User: The target is the SH3 domain of Drosophila melanogaster Myosin-VIIa.

Target sequence: KRSKYVIALQDYRAPSDGTSFLSFFKGDLIILEDESCGESVLNNGWCIGRCDRSQERGDFPAETVYVLPT

Starting minibinder: NLLLKLAQVKKIDLEIEKVTEAYDKIIEAAAQRWKEKKRLIREKYGEGSEEQKRLEAEAKRAHKALIKKIINMMVRAQIALLKRAQAILNQ

Predicted starting complex, target first:
Amino acid sequence: KRSKYVIALQDYRAPSDGTSFLSFFKGDLIILEDESCGESVLNNGWCIGRCDRSQERGDFPAETVYVLPT
Amino acid sequence: NLLLKLAQVKKIDLEIEKVTEAYDKIIEAAAQRWKEKKRLIREKYGEGSEEQKRLEAEAKRAHKALIKKIINMMVRAQIALLKRAQAILNQ
């Protein structure tokens, strides 16, 4: 199955204190690992993905990205 | 005119930076409280005990939930400012 992609709409710097949060710059391509990105109330508008530029993986706010059509 | 629009957008960019800096301080304070809570749990119950493991897992879940709430507020403030800048450029 094809991976789901999002584009960062803004710079986002995550806490670096041993957490699994993802940081990125505006325009970064993020490969989703979570197909329910921003849909579940239990997720509170958070997604899991990997930044293509940095190869780092983590949680990030869904409101900071644009979901590319599939 | 374009020069005025660019000056207004630059002022908004500075406001976004100030929002980010303010929330960074709040996030750092939360991180220090979590670190201290972990230390106290380990001191009171001993590393490796059932109680230490349970209480630290609970504290970690609470900490991550708090950080997500703080970041949601920060991002919403930043998005509001970005929308204002876009509206200026669209005039």

None of these binders has been made or assayed, so all structures and binding effects are predictions.

What does Val75Ile do in the first round?

Expert: Val75, on the binder's second helix, rests against target Pro61 and Thr64. The substitution is expected to reduce affinity, so the start remains the working design. No reliable binding position emerges, but the extra methyl group may crowd a snug site.

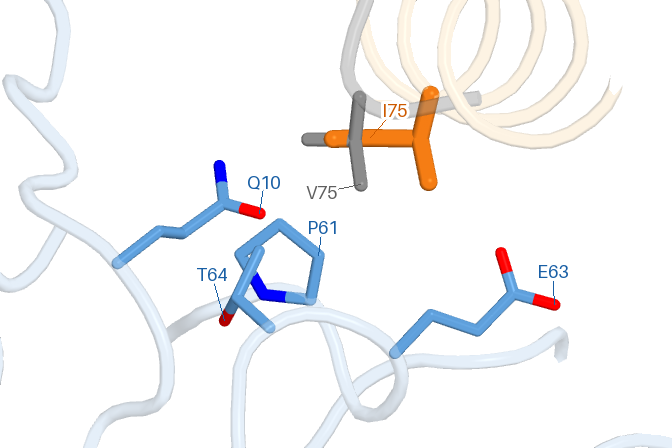
Val75Ile near target Pro61 and Thr64, with the old side chain gray, the new one orange and target residues blue. Throughout, dashed lines are the polar contacts of just the one model drawn; the description keeps to bonds found in a majority of the models.

User: What about Ala31Trp + Lys64Arg + Lys68Ile?

Expert: Ala31, on the first helix, grazes target Asp17. Both lysines, on the second, lie against target Phe21 and form salt bridges with Asp59, and Lys68 also meets target Trp46. The predicted effect is strongly negative. The new contacts are uncertain; losing the charge at 68 is one plausible cause among the three changes.

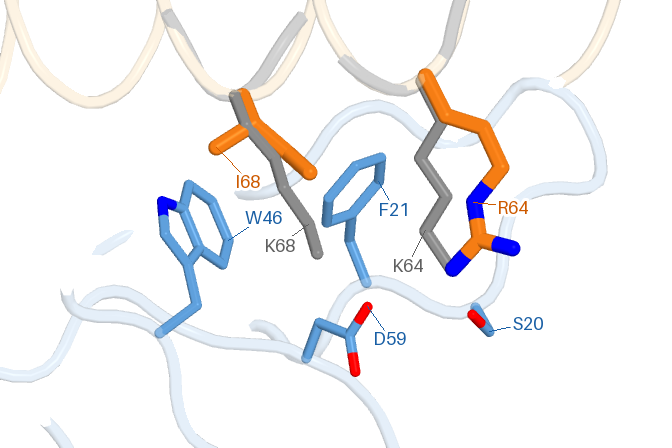
Lys68Ile and Lys64Arg beside target Phe21, Trp46 and Asp59.

User: And Ile71Leu?

Expert: Ile71, on the second helix, sits among target Tyr12, Pro15 and Trp46. The variant is less likely to bind, by the model. Its placement is unclear, but since leucine is similarly hydrophobic, shape probably matters among these rings.

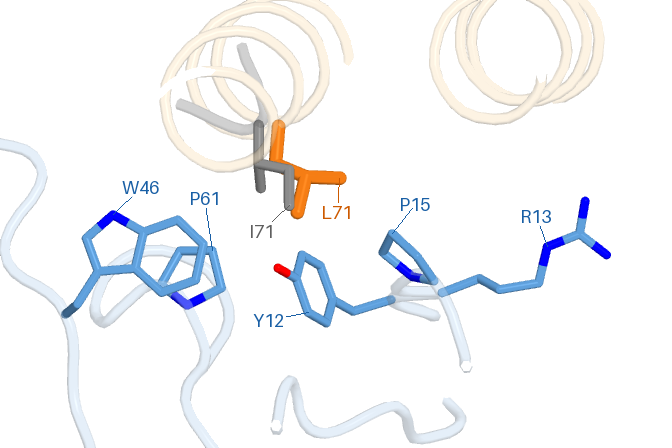
Ile71Leu among target Tyr12, Pro15 and Trp46.

User: How does Ile71Arg + Arg76Tyr + Leu82Tyr fare?

Expert: Along the helix from Ile71 and its ring-lined site, Arg76 pairs with target Glu63 and Leu82 touches target Gln10. The calculation strongly disfavors this set and yields no dependable pose. Arginine may fit poorly among the rings, while tyrosine at 76 cannot form the salt bridge.

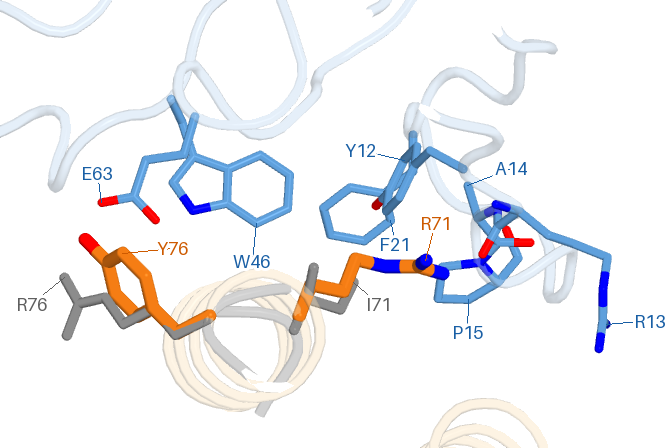
Ile71Arg and Arg76Tyr with target Tyr12, Trp46 and Glu63.

User: What happens with Ala31Asn + Ile79Arg + Leu82Gln?

Expert: Ala31 lies at the edge of target Asp17, while Ile79 and Leu82 lean on target Glu63 and Gln10, respectively. The trio is predicted to destabilize the complex. With the new contacts unresolved, lost isoleucine packing is only a possible explanation.

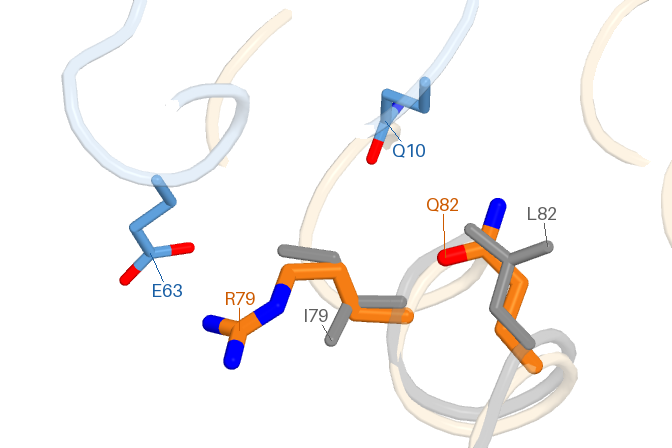
Ile79Arg and Leu82Gln near target Gln10 and Glu63.

User: And Asp24Pro + Lys68Met + Ile71Val?

Expert: Asp24 forms a salt bridge with target Arg13, Lys68 forms one with target Asp59, and Ile71 fills the site by target Tyr12. This variant is much less likely to bind, by the model, which cannot place it reliably. Both charge pairs are forfeited, and valine may underfill its site.

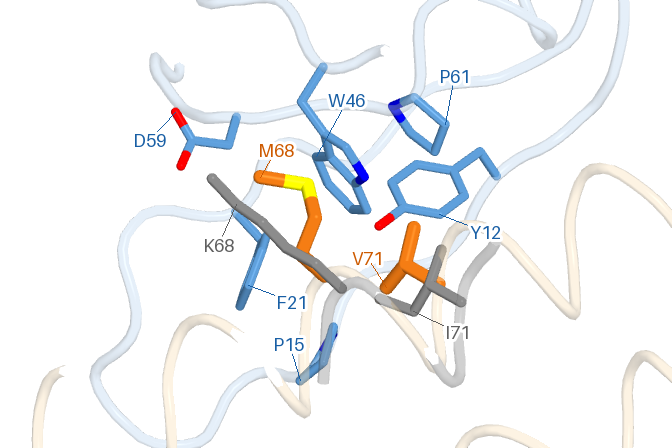
Ile71Val and Lys68Met with target Tyr12, Trp46 and Asp59.

User: What about Ala31Tyr + Asn72Gln + Ile79His?

Expert: Asn72 hydrogen-bonds to target Trp46, Ala31 skims target Asp17, and Ile79 contacts target Glu63. The predicted effect is negative. The geometry is uncertain, though the longer glutamine could misplace the hydrogen-bonding amide.

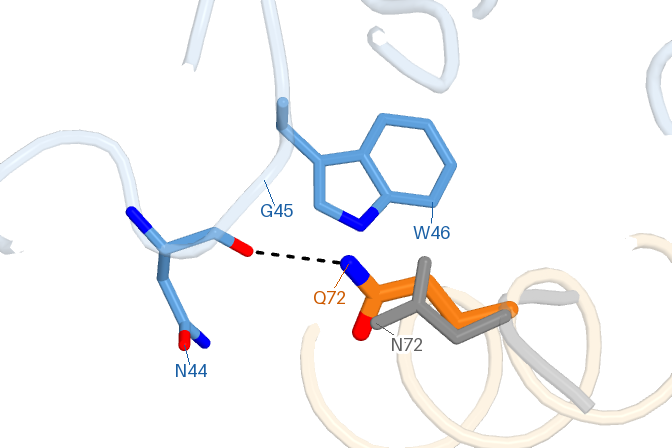
Asn72Gln beside target Asn44 and Trp46.

User: What does Lys68Phe + Asn72Ser + Arg76Lys do?

Expert: The original residues make polar links to target Asp59, Trp46 and Glu63, respectively. The set is expected to reduce affinity sharply. No trustworthy pose results; phenylalanine cannot pair with aspartate, and the shorter serine and lysine may miss their partners.

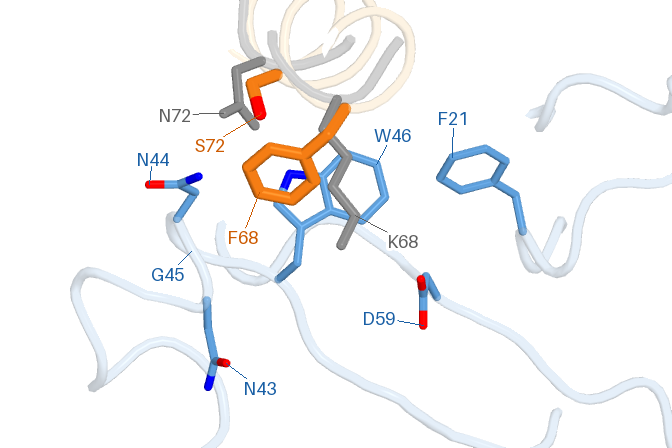
Lys68Phe and Asn72Ser near target Phe21, Trp46 and Asp59.

User: And Ile27Ala + Ile67Val + Ile71Leu?

Expert: Ile27 covers target Pro15, Ile67 covers target Phe21, and Ile71 spans target Tyr12, Pro15 and Trp46. The combination is predicted to destabilize the complex greatly, and its contacts are unresolved. The drop exceeds that for Ile71Leu alone, suggesting that trimming one or both neighbors costs useful packing.

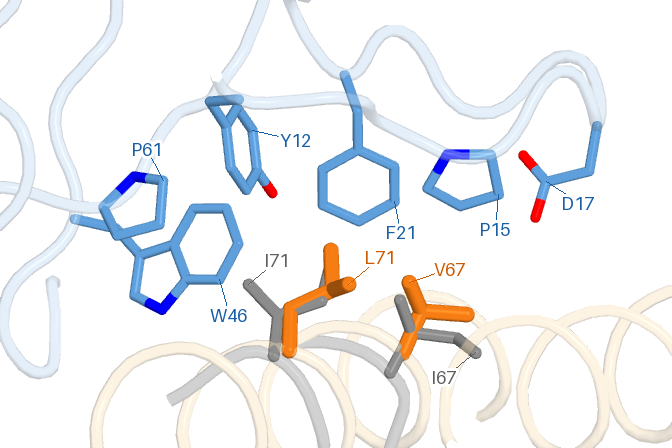
Ile71Leu and Ile67Val with target Pro15, Phe21 and Trp46.

User: How about Ile79Asn?

Expert: Ile79 lies against target Glu63. The calculation disfavors the substitution. Asparagine's contacts cannot be assigned, but it may pack less well against the glutamate's carbon chain, and it generally supports helices less well.

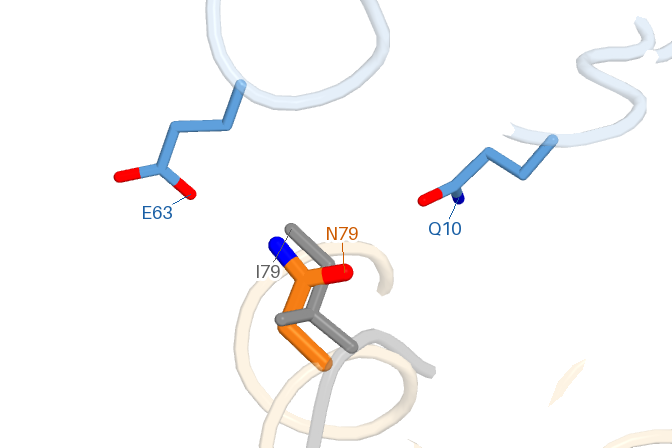
Ile79Asn near target Gln10 and Glu63.

User: What follows from Asp24Thr + Asn72Thr + Ile79Val?

Expert: These positions engage target Arg13, Trp46 and Glu63, respectively. The variant is less likely to bind, by the model. Its placement is doubtful; the missing charge at 24 or the shorter reach at 72 and 79 could be responsible.

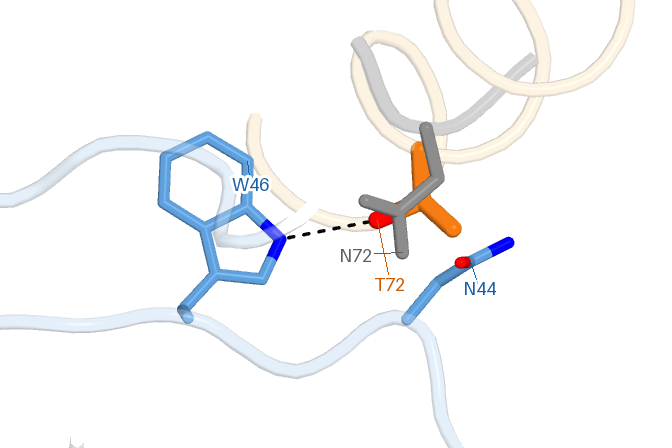
Asn72Thr beside target Asn44 and Trp46.

User: And Lys64Gln?

Expert: Lys64 runs along target Phe21 and pairs with Asp59. The substitution is expected to reduce affinity. There is no firm pose, but glutamine keeps much of the length without the charge, suggesting that the salt bridge matters.

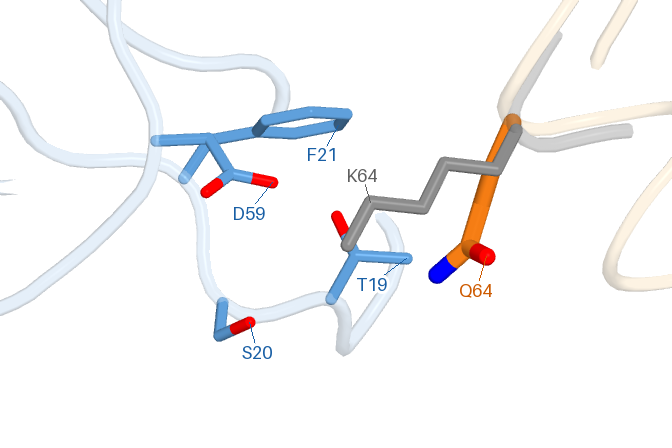
Lys64Gln with target Phe21 and Asp59.

User: What about Asp24Trp + Val75Gly + Leu82Thr?

Expert: Asp24 pairs with target Arg13, Val75 meets target Pro61 and Thr64, and Leu82 meets target Gln10. The predicted effect is negative. The new contacts are unclear, but tryptophan gives up the charge pair, and glycine may both leave a gap and loosen the helix.

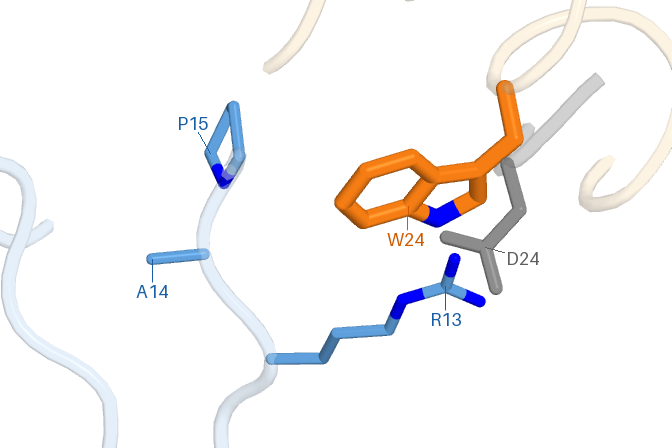
Asp24Trp near target Arg13 and Pro15.

User: How does Ile67Met fare?

Expert: Ile67, on the second helix, touches target Phe21. The substitution is predicted to stabilize the complex, and this variant becomes the working design. Methionine reaches target Pro15 as well as Phe21, probably because its longer, flexible chain can span both rings. Binder Lys68 and Asn72 also gain packing against target Asp59 and Trp46, respectively.

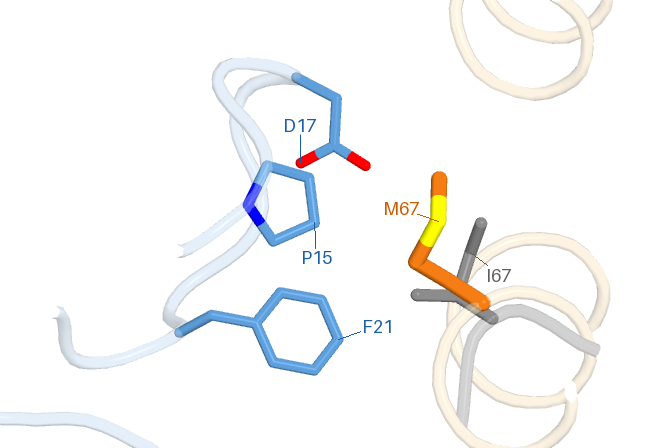
Ile67Met with target Pro15 and Phe21.

User: And Glu21Ala + Met73Pro + Leu82Arg?

Expert: Binder Glu21 and Met73 have no lasting target contact, and Leu82 now only brushes target Gln10. The calculation favors the set, so all three join the working design. Arg82 packs against target Gln10 and hydrogen-bonds to it, a plausible but unisolated source of the gain. Ala21 and Pro73 still make no stable contact, and the contacts do not explain why a proline is tolerated in this helix.

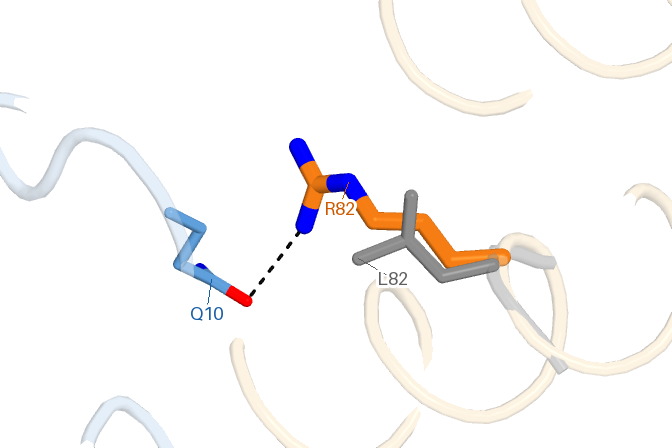
Leu82Arg beside target Gln10.

User: What does Ala31Arg + Lys64Thr + Lys68Leu do?

Expert: Ala31 grazes target Asp17. Both lysines engage target Phe21 and Asp59, with Lys64 also hydrogen-bonding to the backbone of target Thr19 and Lys68 touching target Trp46. The set is expected to reduce affinity greatly and is not kept. No reliable arrangement emerges, probably because target Asp59 loses both positive partners.

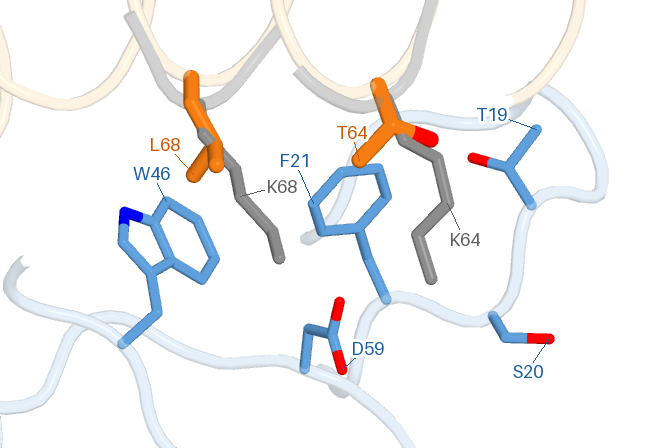
Lys64Thr and Lys68Leu near target Thr19, Phe21 and Asp59.

User: What about Lys35Ser + Met67Leu + Ile71Gln?

Expert: Lys35 just reaches target Ser16, Met67 spans target Pro15 and Phe21, and Ile71 sits among target Tyr12, Pro15 and Trp46. The predicted effect is positive, and all three are carried forward.

Gln71 retains that packing and adds a hydrogen bond to target Tyr12. Leu67 keeps both ring contacts and adds target Thr19, while Ser35 makes no lasting contact. Elsewhere, Ala31 and Lys64 gain packing against target Asp17 and Asp59, respectively. Binder Trp34 loses its hydrogen bond to the backbone of target Asp17, and binder Lys60 and Lys64 stop packing against target Thr19. The new hydrogen bond and broader leucine packing may outweigh those losses, though no single substitution can be credited.

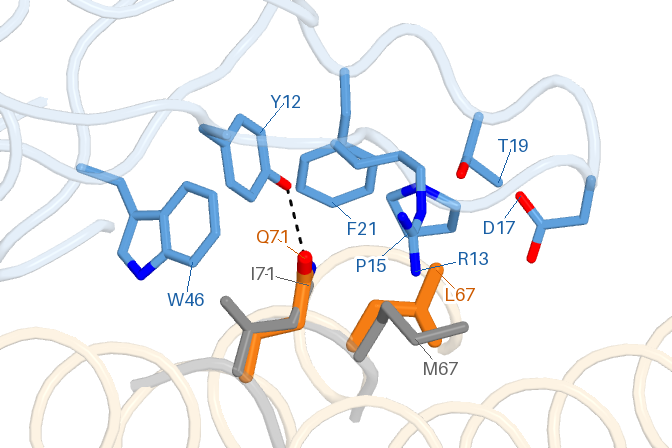
Ile71Gln and Met67Leu among target Tyr12, Pro15, Thr19, Phe21 and Trp46.

User: Which design is best overall, and what does this target want?

Expert: The best carries Glu21Ala + Lys35Ser + Ile67Leu + Ile71Gln + Met73Pro + Leu82Arg and is far more likely to bind than the start, by the model.

Its sequence: NLLLKLAQVKKIDLEIEKVTAAYDKIIEAAAQRWSEKKRLIREKYGEGSEEQKRLEAEAKRAHKALLKKIQNPMVRAQIALRKRAQAILNQ

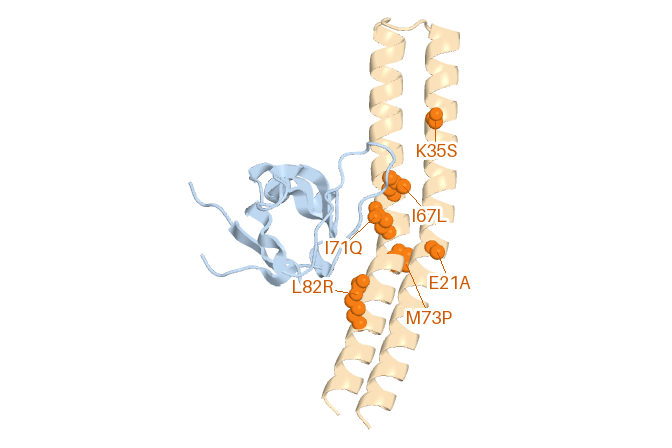
The whole final complex, with the target pale blue, the binder pale orange and side chains that differ from the start as orange spheres.

The predictions favor a helix that covers the target's rings and meets its acidic residues with positive charges. Binder Lys64 and Lys68 do both, lying against target Phe21 and pairing with Asp59. Position 67 suits a hydrophobic chain reaching target Pro15 and Phe21, either methionine or, in combination, leucine. At 71, the best design has a glutamine that packs among the rings and hydrogen-bonds to target Tyr12.

Around this center, binder Asp24 and Arg76 pair with target Arg13 and Glu63, and Asn72 hydrogen-bonds to target Trp46. Binder Ile27, Val75, Ile79 and Arg82 rest against target Pro15, Pro61, Glu63 and Gln10, respectively, although Arg82's hydrogen bond is absent from the final model.

The predictions disfavor glutamine at 64, leucine at 71, isoleucine at 75 and asparagine at 79, each on its own. They also argue against removing the charges at 24, 68 or 76, replacing Asn72, or shrinking the side chains at 27 and 67, though that evidence comes only from combined substitutions.